Fitting a minibinder to a clan AA aspartic protease

How can one small protein cover greasy side chains, satisfy exposed backbone and accommodate charges of both signs? This site on a clan AA aspartic protease from Bacteroidota posed that problem for a 65-residue minibinder. All structures and binding effects described here came from computation, not experiment.

Target sequence: MTETIPFELHRIESNNYHSLIQGKINGQPVVLILDTGASSTVIDQSVAIGTPIEPDEDHEVFAAGVNAKRIDVKQIELPSLQLGDVVFNNIIVFSTDLRSLSELYLEMTGIEIHGLLGCDFMVDNNATVDFSTGTIKLNRIHE

Starting binder: SKVDEAAINAMARVAELIARLKFRGEPSYEHPYVMEMVQNGREYEITVRKDADGEFTTEVRRIGN

This is the structural model for those sequences.
């Protein structure tokens, strides 16, 4: 069964384009940048709310006085991610504070973004990105 | 760990996007964009520079270990 997710190609500056995907996380509208150069999907923690994934091994205990400006990155399981009209349940993503990116992006483009959709998603769903139609075509088996 | 590597790679892409938006035509070698992140209690520093030819480079360094 072939499912199709639309994306919009936006010119950011001379010879620089971003592919933007409209979606929803837990019913809240989101916009993700398709980034085939990103190994993993990362989404802003204000919308990427889910069940934390415990590491497979013990954490290092960091020293007291950790700089509060450091960005904490967590792996979580999202109950629901909708991209276009296609729904993904129980999807694993990284959740982190992306405000530095989203605020700058909004200032420059007028568009609020919430994260990057990476290669983990593309591989897991057997995706074909078709720039001629502005679609991501998936070949997954579900139900 | 593979989970750490995946998180670092994702955040490096975030840092590169921020740097590309910040360095709109300015040389950035002396003023790089620096992001510090924590994954599973381990700290990393991501540094993005833009040279005079407009080429971006990204370096990652583990901190405190």

In the starting model, the binder's helix lay across target V42, F94, L101 and L104 and formed a salt bridge with target D35. Its first strand and the following loop hydrogen-bonded to the backbone of target I71 and V73. Each mutant was built on, and compared with, the current lead, initially this design. Changes always refer to binder residues.

The first mutant was A7I/E43Q. Binder A7, in the helix, rested against target F94, while E43, in the second strand, formed a salt bridge with target R70. Predicted binding was much weaker. The isoleucine also reached target V73, but the salt bridge vanished, the binder shifted, and its A10 left target S40 and V42. Crowding under the helix, the lost charge pair or both could have been responsible.

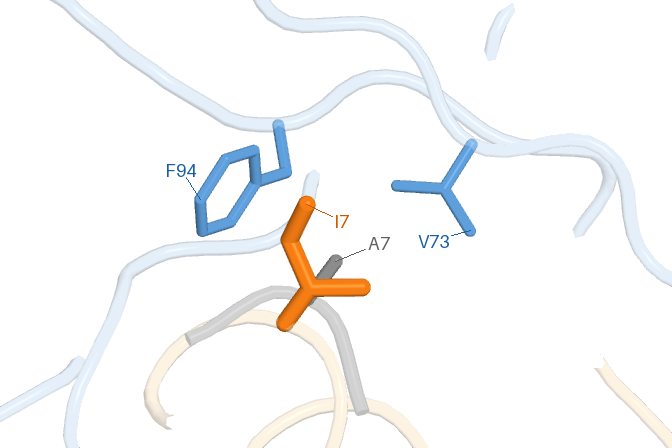
A7I beside target V73 and F94, with the old side chain gray, the new one orange and target residues blue. Throughout, dashed lines are the polar contacts of just the one model drawn; the text counts only contacts that most of the models share.

In M11F/I18F, aromatic rings replaced helix residues M11, which touched target V73 and T96, and I18, which touched target S100 and L101. This mutant underperformed badly in silico. Binder F11 traded target T96 for I71, and binder F18 added target L104, but binder V14 and M35 lost hydrophobic contacts. The rigid rings may have kept their neighbors from settling.

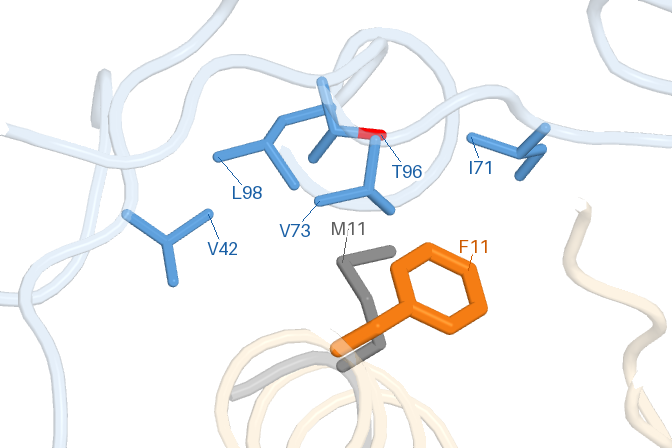
M11F among target V42, I71, V73, T96 and L98.

I18F/G41K paired the same change over target S100 and L101 with one at a second-strand glycine that grazed target E60 and F62. Predicted affinity was lower. The lysine met target D58 and the ring again reached target L104, while binder V14 again lost target L101. That recurrence suggested a poorly fitting ring, although the lysine could have contributed.

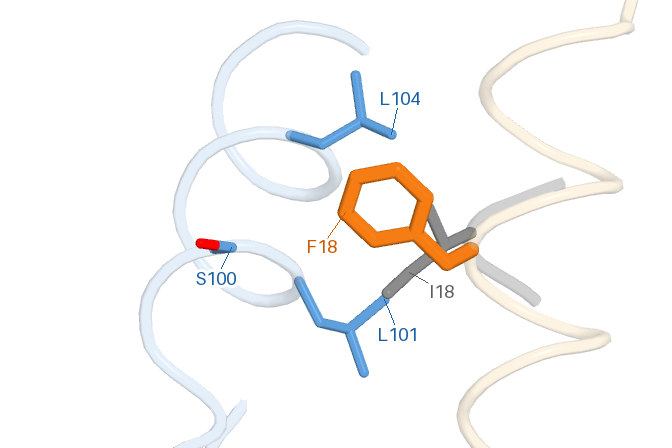
I18F with target S100, L101 and L104.

R20T/R24Q removed two arginines near the helix's end: R20 had no stable partner, and R24 leaned on target M108. The pair was predicted to be tolerated, without gain, and was not kept. Binder T20 skimmed target E13 and N16, and binder Q24 lay against target E13. Neither arginine seemed essential in this pose.

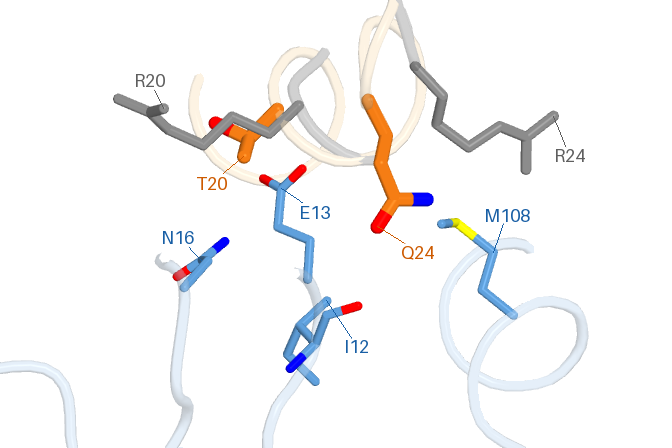
R20T and R24Q near target I12, E13, N16 and M108.

Next came M11L/V38Y. Binder M11 contacted target V73 and T96, while binder V38, in a loop, touched target R70 and bonded to the backbone of I71 and V73. Modelled binding weakened. The leucine did not reach target T96, the tyrosine lost the backbone bond to target V73, and binder V3 and A10 shed contacts. Either change might have unsettled the joint fit of helix and strand.

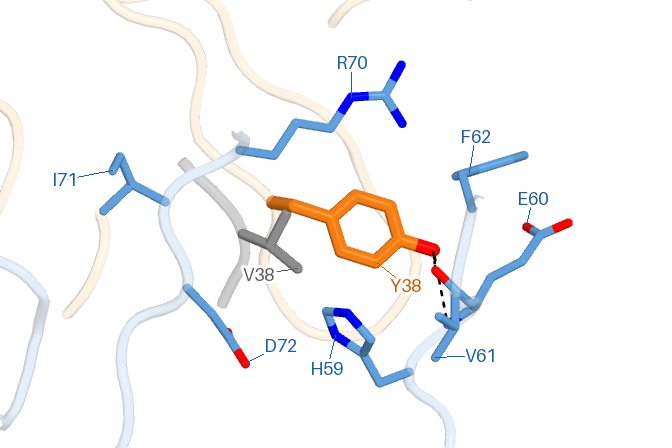
V38Y with target H59, E60, V61, F62, R70, I71 and D72.

A7T/V14A altered the alanine facing target F94 and the helix valine nestled among target L98, L101 and L116. The combination was predicted to be severely damaging. No reliable bound arrangement emerged, so contacts could not explain the result. A branched, polar threonine in a tight space and reduced hydrophobic bulk were both possible causes.

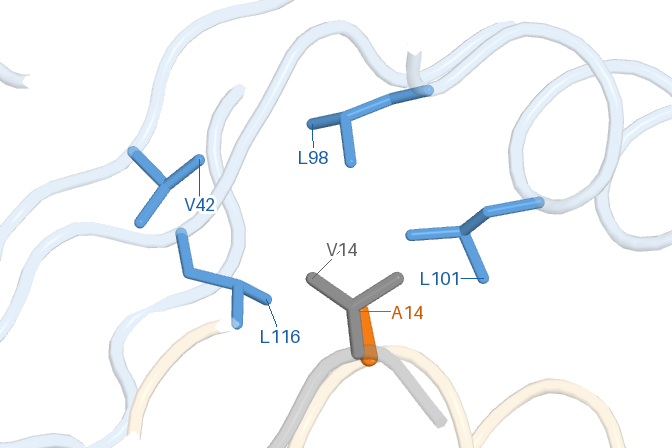
V14A with target V42, L98, L101 and L116.

G25N/E36R changed a loop glycine with no steady partner and a first-strand glutamate that formed a salt bridge with target R70 and a backbone bond with target I71. It outperformed the starting design in silico and became the current lead. Binder N25 remained unengaged, while binder R36 kept the backbone bond and still lay along target R70, without the salt bridge. These contacts did not explain the gain, and neither change could be credited alone.

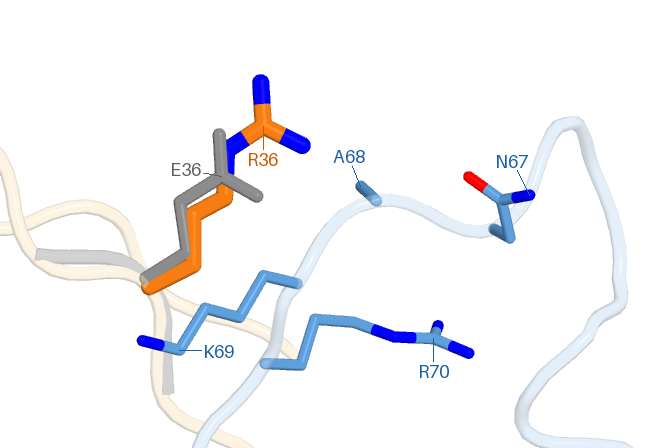
E36R beside target N67, A68, K69 and R70.

On this new background, N40Q/R42F replaced two peripheral residues, N40 brushing target P55 and R42 brushing target E57 and E60. Predicted affinity hardly moved, and the current lead stayed. Binder Q40 hydrogen-bonded to target D56, and the phenylalanine found no lasting partner. Added packing around target I71 and V73 may have been offset by binder N9 releasing target S39.

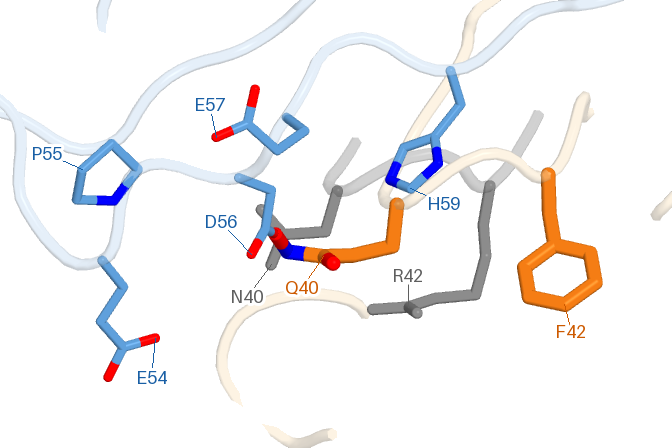
N40Q and R42F near target E54, P55, D56, E57 and H59.

N9H/R36K involved the helix asparagine hydrogen-bonded to target S39 and the strand arginine alongside target R70. The computed result was essentially a tie. The histidine lost target S39, while the lysine kept the backbone bond to target I71 but put its positive charge near target R70. Hydrophobic contacts were gained and lost elsewhere, leaving it unclear why these apparent penalties cost so little.

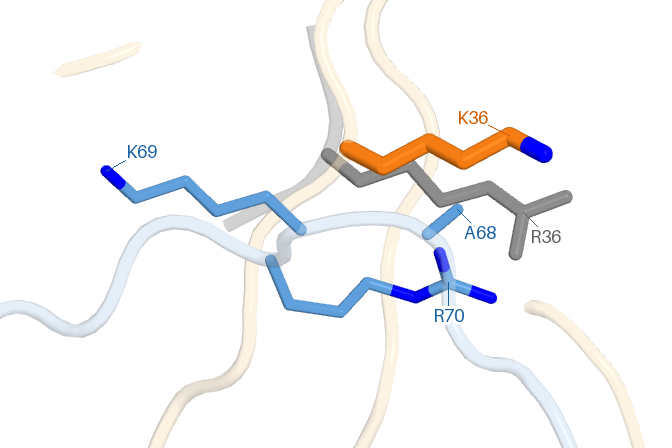
R36K beside target A68, K69 and R70.

In I18F/K22M, the residues replaced were the isoleucine over target S100 and L101 and a helix lysine that only just reached target L104. Predicted binding was weaker. The methionine remained marginal, the ring added target L104, and binder N9 came away from target S39. Phenylalanine at binder position 18 had now underperformed with three different companions, which implicated it without isolating it.

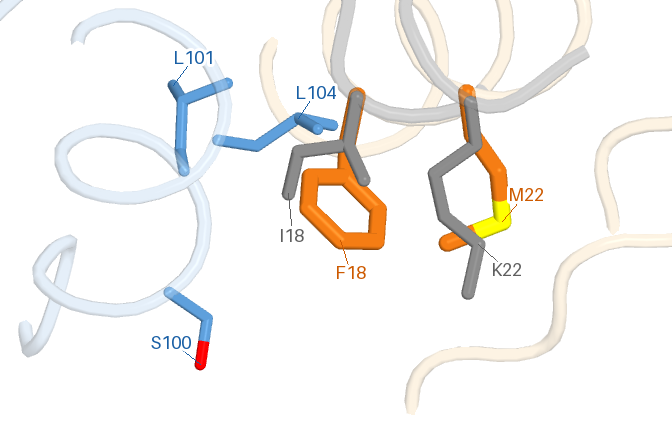
I18F and K22M with target S100, L101 and L104.

A7S/V14Y returned to the alanine on target F94 and the valine among target L98, L101 and L116. Predicted affinity fell sharply. The serine retained target F94; the tyrosine gave up target L116, reached I71 and hydrogen-bonded to the backbone of target D97. Binder A10, I18 and R36 lost contacts. The large ring may have wedged the surfaces apart, or the serine hydroxyl may have suited its greasy surroundings poorly.

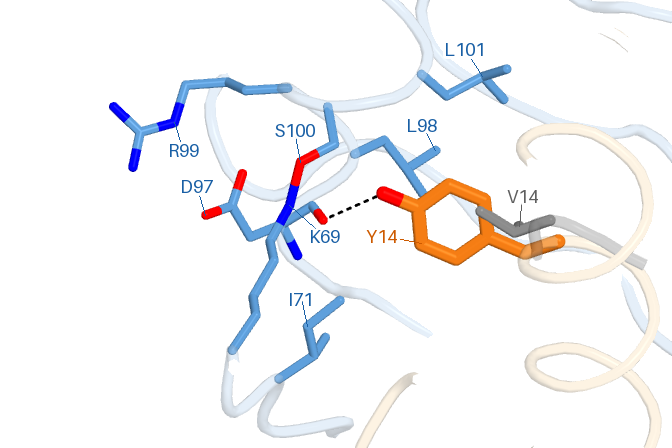
V14Y among target K69, I71, D97, L98, R99, S100 and L101.

Further along the helix, L17A/L21M replaced one leucine touching target L101 and another touching target L104, Y105 and M108. The mutant underperformed in silico. The methionine preserved its predecessor's partners, whereas the alanine scarcely reached target L101. Lost hydrophobic burial at binder position 17 was the simpler reading, although methionine's flexibility might also have carried a cost.

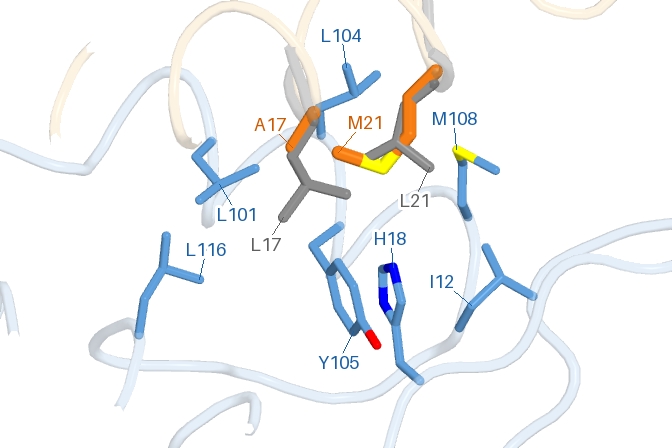
L17A and L21M with target I12, H18, L101, L104, Y105, M108 and L116.

A6V/R20K changed a helix alanine on target F94 and an arginine now in glancing contact with target E13. Predicted binding stayed about level. The valine extended to target S39 and S40, and the lysine had no persistent contact. There was apparently room at binder position 6, but little reward for placing more hydrocarbon against polar serines.

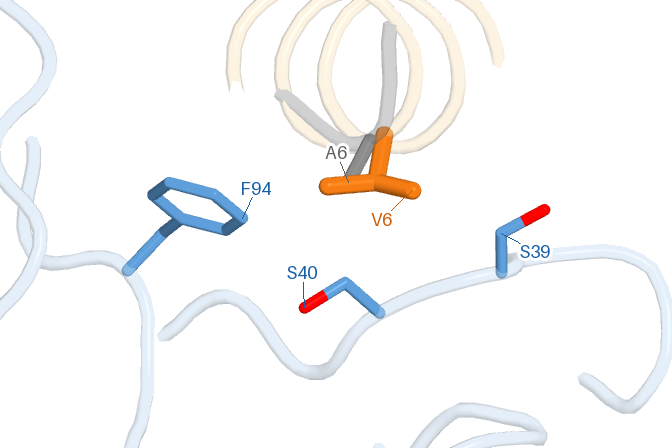
A6V beside target S39, S40 and F94.

R13M/K22I substituted hydrophobic residues for two charged ones. Binder R13 formed the salt bridge with target D35 and lay over G37 and A38, while binder K22 grazed target L104. The changes were predicted to be damaging. Methionine still covered target G37 and A38, and isoleucine remained peripheral, but the salt bridge was gone and binder V14 and I18 lost contacts. Leaving the target carboxylate without a polar partner was a plausible cause.

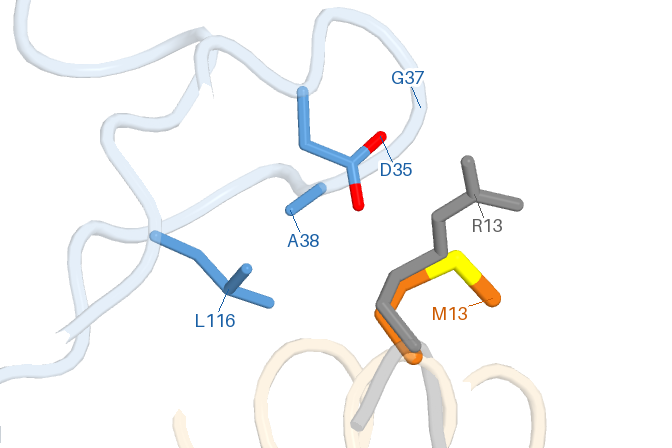
R13M with target D35, G37, A38 and L116.

R13Y/M37I also replaced the arginine paired with target D35, together with a strand methionine on target V73. This combination was predicted to be tolerated, though it did not displace the current lead. The tyrosine hydrogen-bonded to target D35, covered G37 and A38, and reached L116. The isoleucine retained target V73, while binder N9 lost target S39. Set beside R13M, this suggested that a neutral hydrogen-bond donor could stand in for the positive charge.

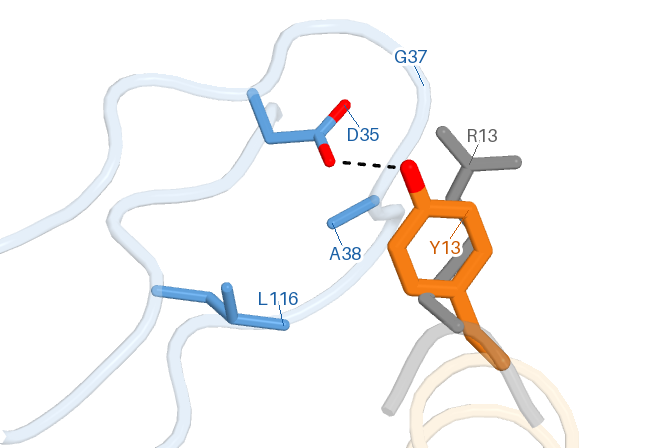
R13Y with target D35, G37, A38 and L116.

M37N/N40S shortened that same methionine on target V73 and the loop asparagine at the edge of target P55. Predicted affinity was higher, and this mutant became the current lead. The new side chains made only faint contact, asparagine with target V73 and serine with target E57, but the binder repositioned. Its M11 moved from target V73 to V42, its K22 settled on target L104, and its R24 left target M108 for a salt bridge with target E13. The advantage probably came from this overall rearrangement.

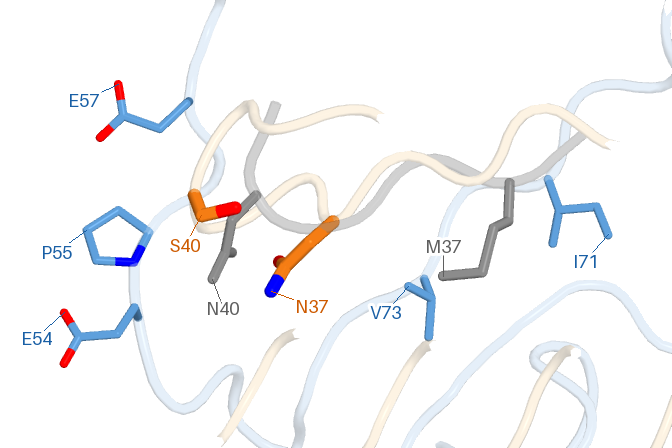
M37N and N40S near target E54, P55, E57, I71 and V73.

In the repositioned binder, A6N/V14A replaced the alanine at position 6, against target F94, and the valine against target L98 and L101. It performed about as well as the current lead in silico and was not adopted. The asparagine kept target F94, the new alanine only skimmed the target leucines, and binder R36 gained a salt bridge with target D72. Valine thus appeared dispensable here, so the earlier result for A7T/V14A may have reflected the threonine or the different pose.

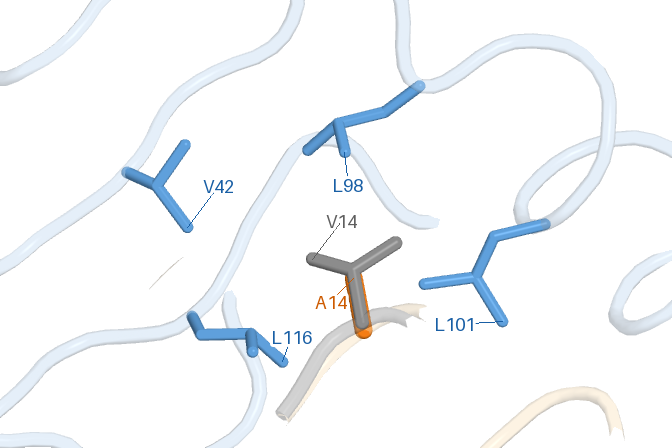
V14A among target V42, L98, L101 and L116.

N9S/L17M exchanged the asparagine bonded to the backbone of target S39 and the leucine on target L101. There was no appreciable difference in predicted binding. The serine kept that bond and also engaged the side chain of target S39, while the methionine added target H18 and I33. Each replacement seemed to preserve the chemical role of the original.

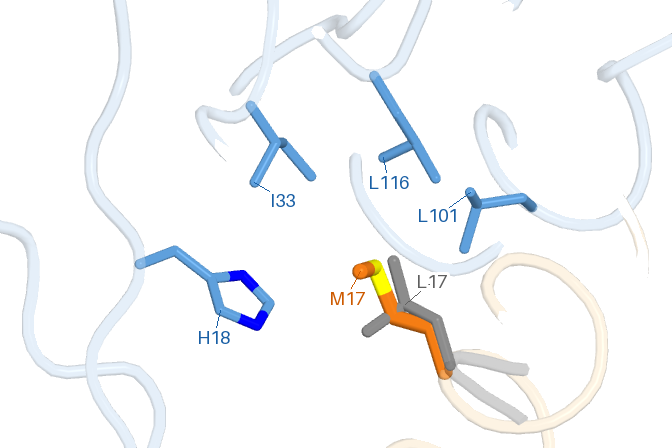
L17M with target H18, I33, L101 and L116.

P32S/Q39D changed residues at either end of the first strand. Binder P32 rested on target A68; binder Q39 lay against target E54, K74 and Q75 and hydrogen-bonded to the backbone of E54 and Q75. Predicted binding was far weaker. The serine had no stable partner, the aspartate kept only the bond to target Q75, and binder V34 and R36 lost contacts. A shorter, negative side chain probably could not replace the amide near target E54, and losing proline may have loosened the strand.

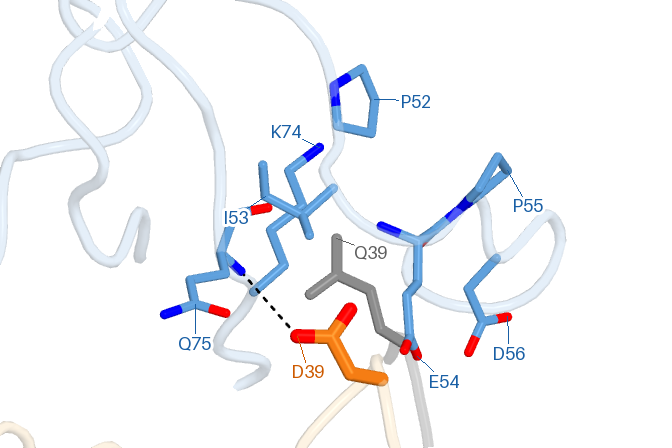
Q39D among target P52, I53, E54, P55, D56, K74 and Q75.

The best design overall was therefore G25N/E36R/M37N/N40S, which far outperformed the starting binder in silico and had a confidently predicted interface.

Final binder: SKVDEAAINAMARVAELIARLKFRNEPSYEHPYVMRNVQSGREYEITVRKDADGEFTTEVRRIGN

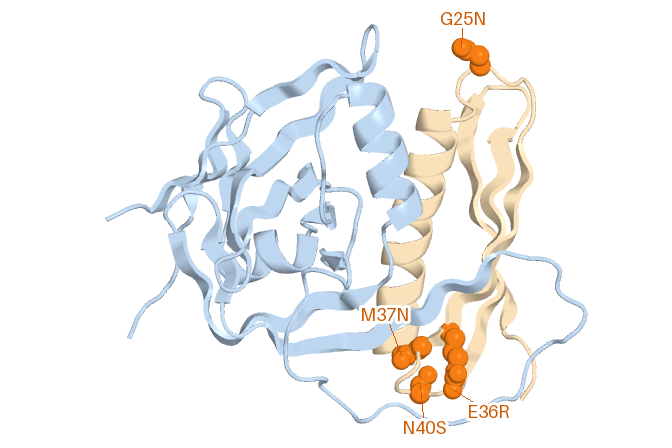
The final complex, with the target pale blue, the binder pale orange and side chains that differ from the start as orange spheres.

Taken together, the predictions favored a helix with a closely fitted hydrophobic face. On the binder, that meant alanine at 7 against target V73 and F94, methionine at 11 near target T96, a compact residue at 14, leucine or methionine at 17, isoleucine at 18 on target L101, and leucine at 21 against target L104, Y105 and M108. They also favored a hydrogen-bond donor at binder position 13, arginine or tyrosine, facing target D35. Binder positions 6, 9 and 20 were more permissive.

Beside the helix, the favored design paired the backbone of binder residues 34, 36 and 38 with the target strand from K69 to V73. It carried proline at 32, a basic residue at 36, small polar residues at 37 and 40, and glutamine at 39 reaching the backbone of target E54 and Q75. Because changes came in pairs, these preferences remained inferences. Within that limit, the predictions argued against enlarging binder position 7, placing aromatic rings at 11, 14 or 18, trimming 17 to alanine, putting aspartate at 39, or leaving target D35 without a polar partner.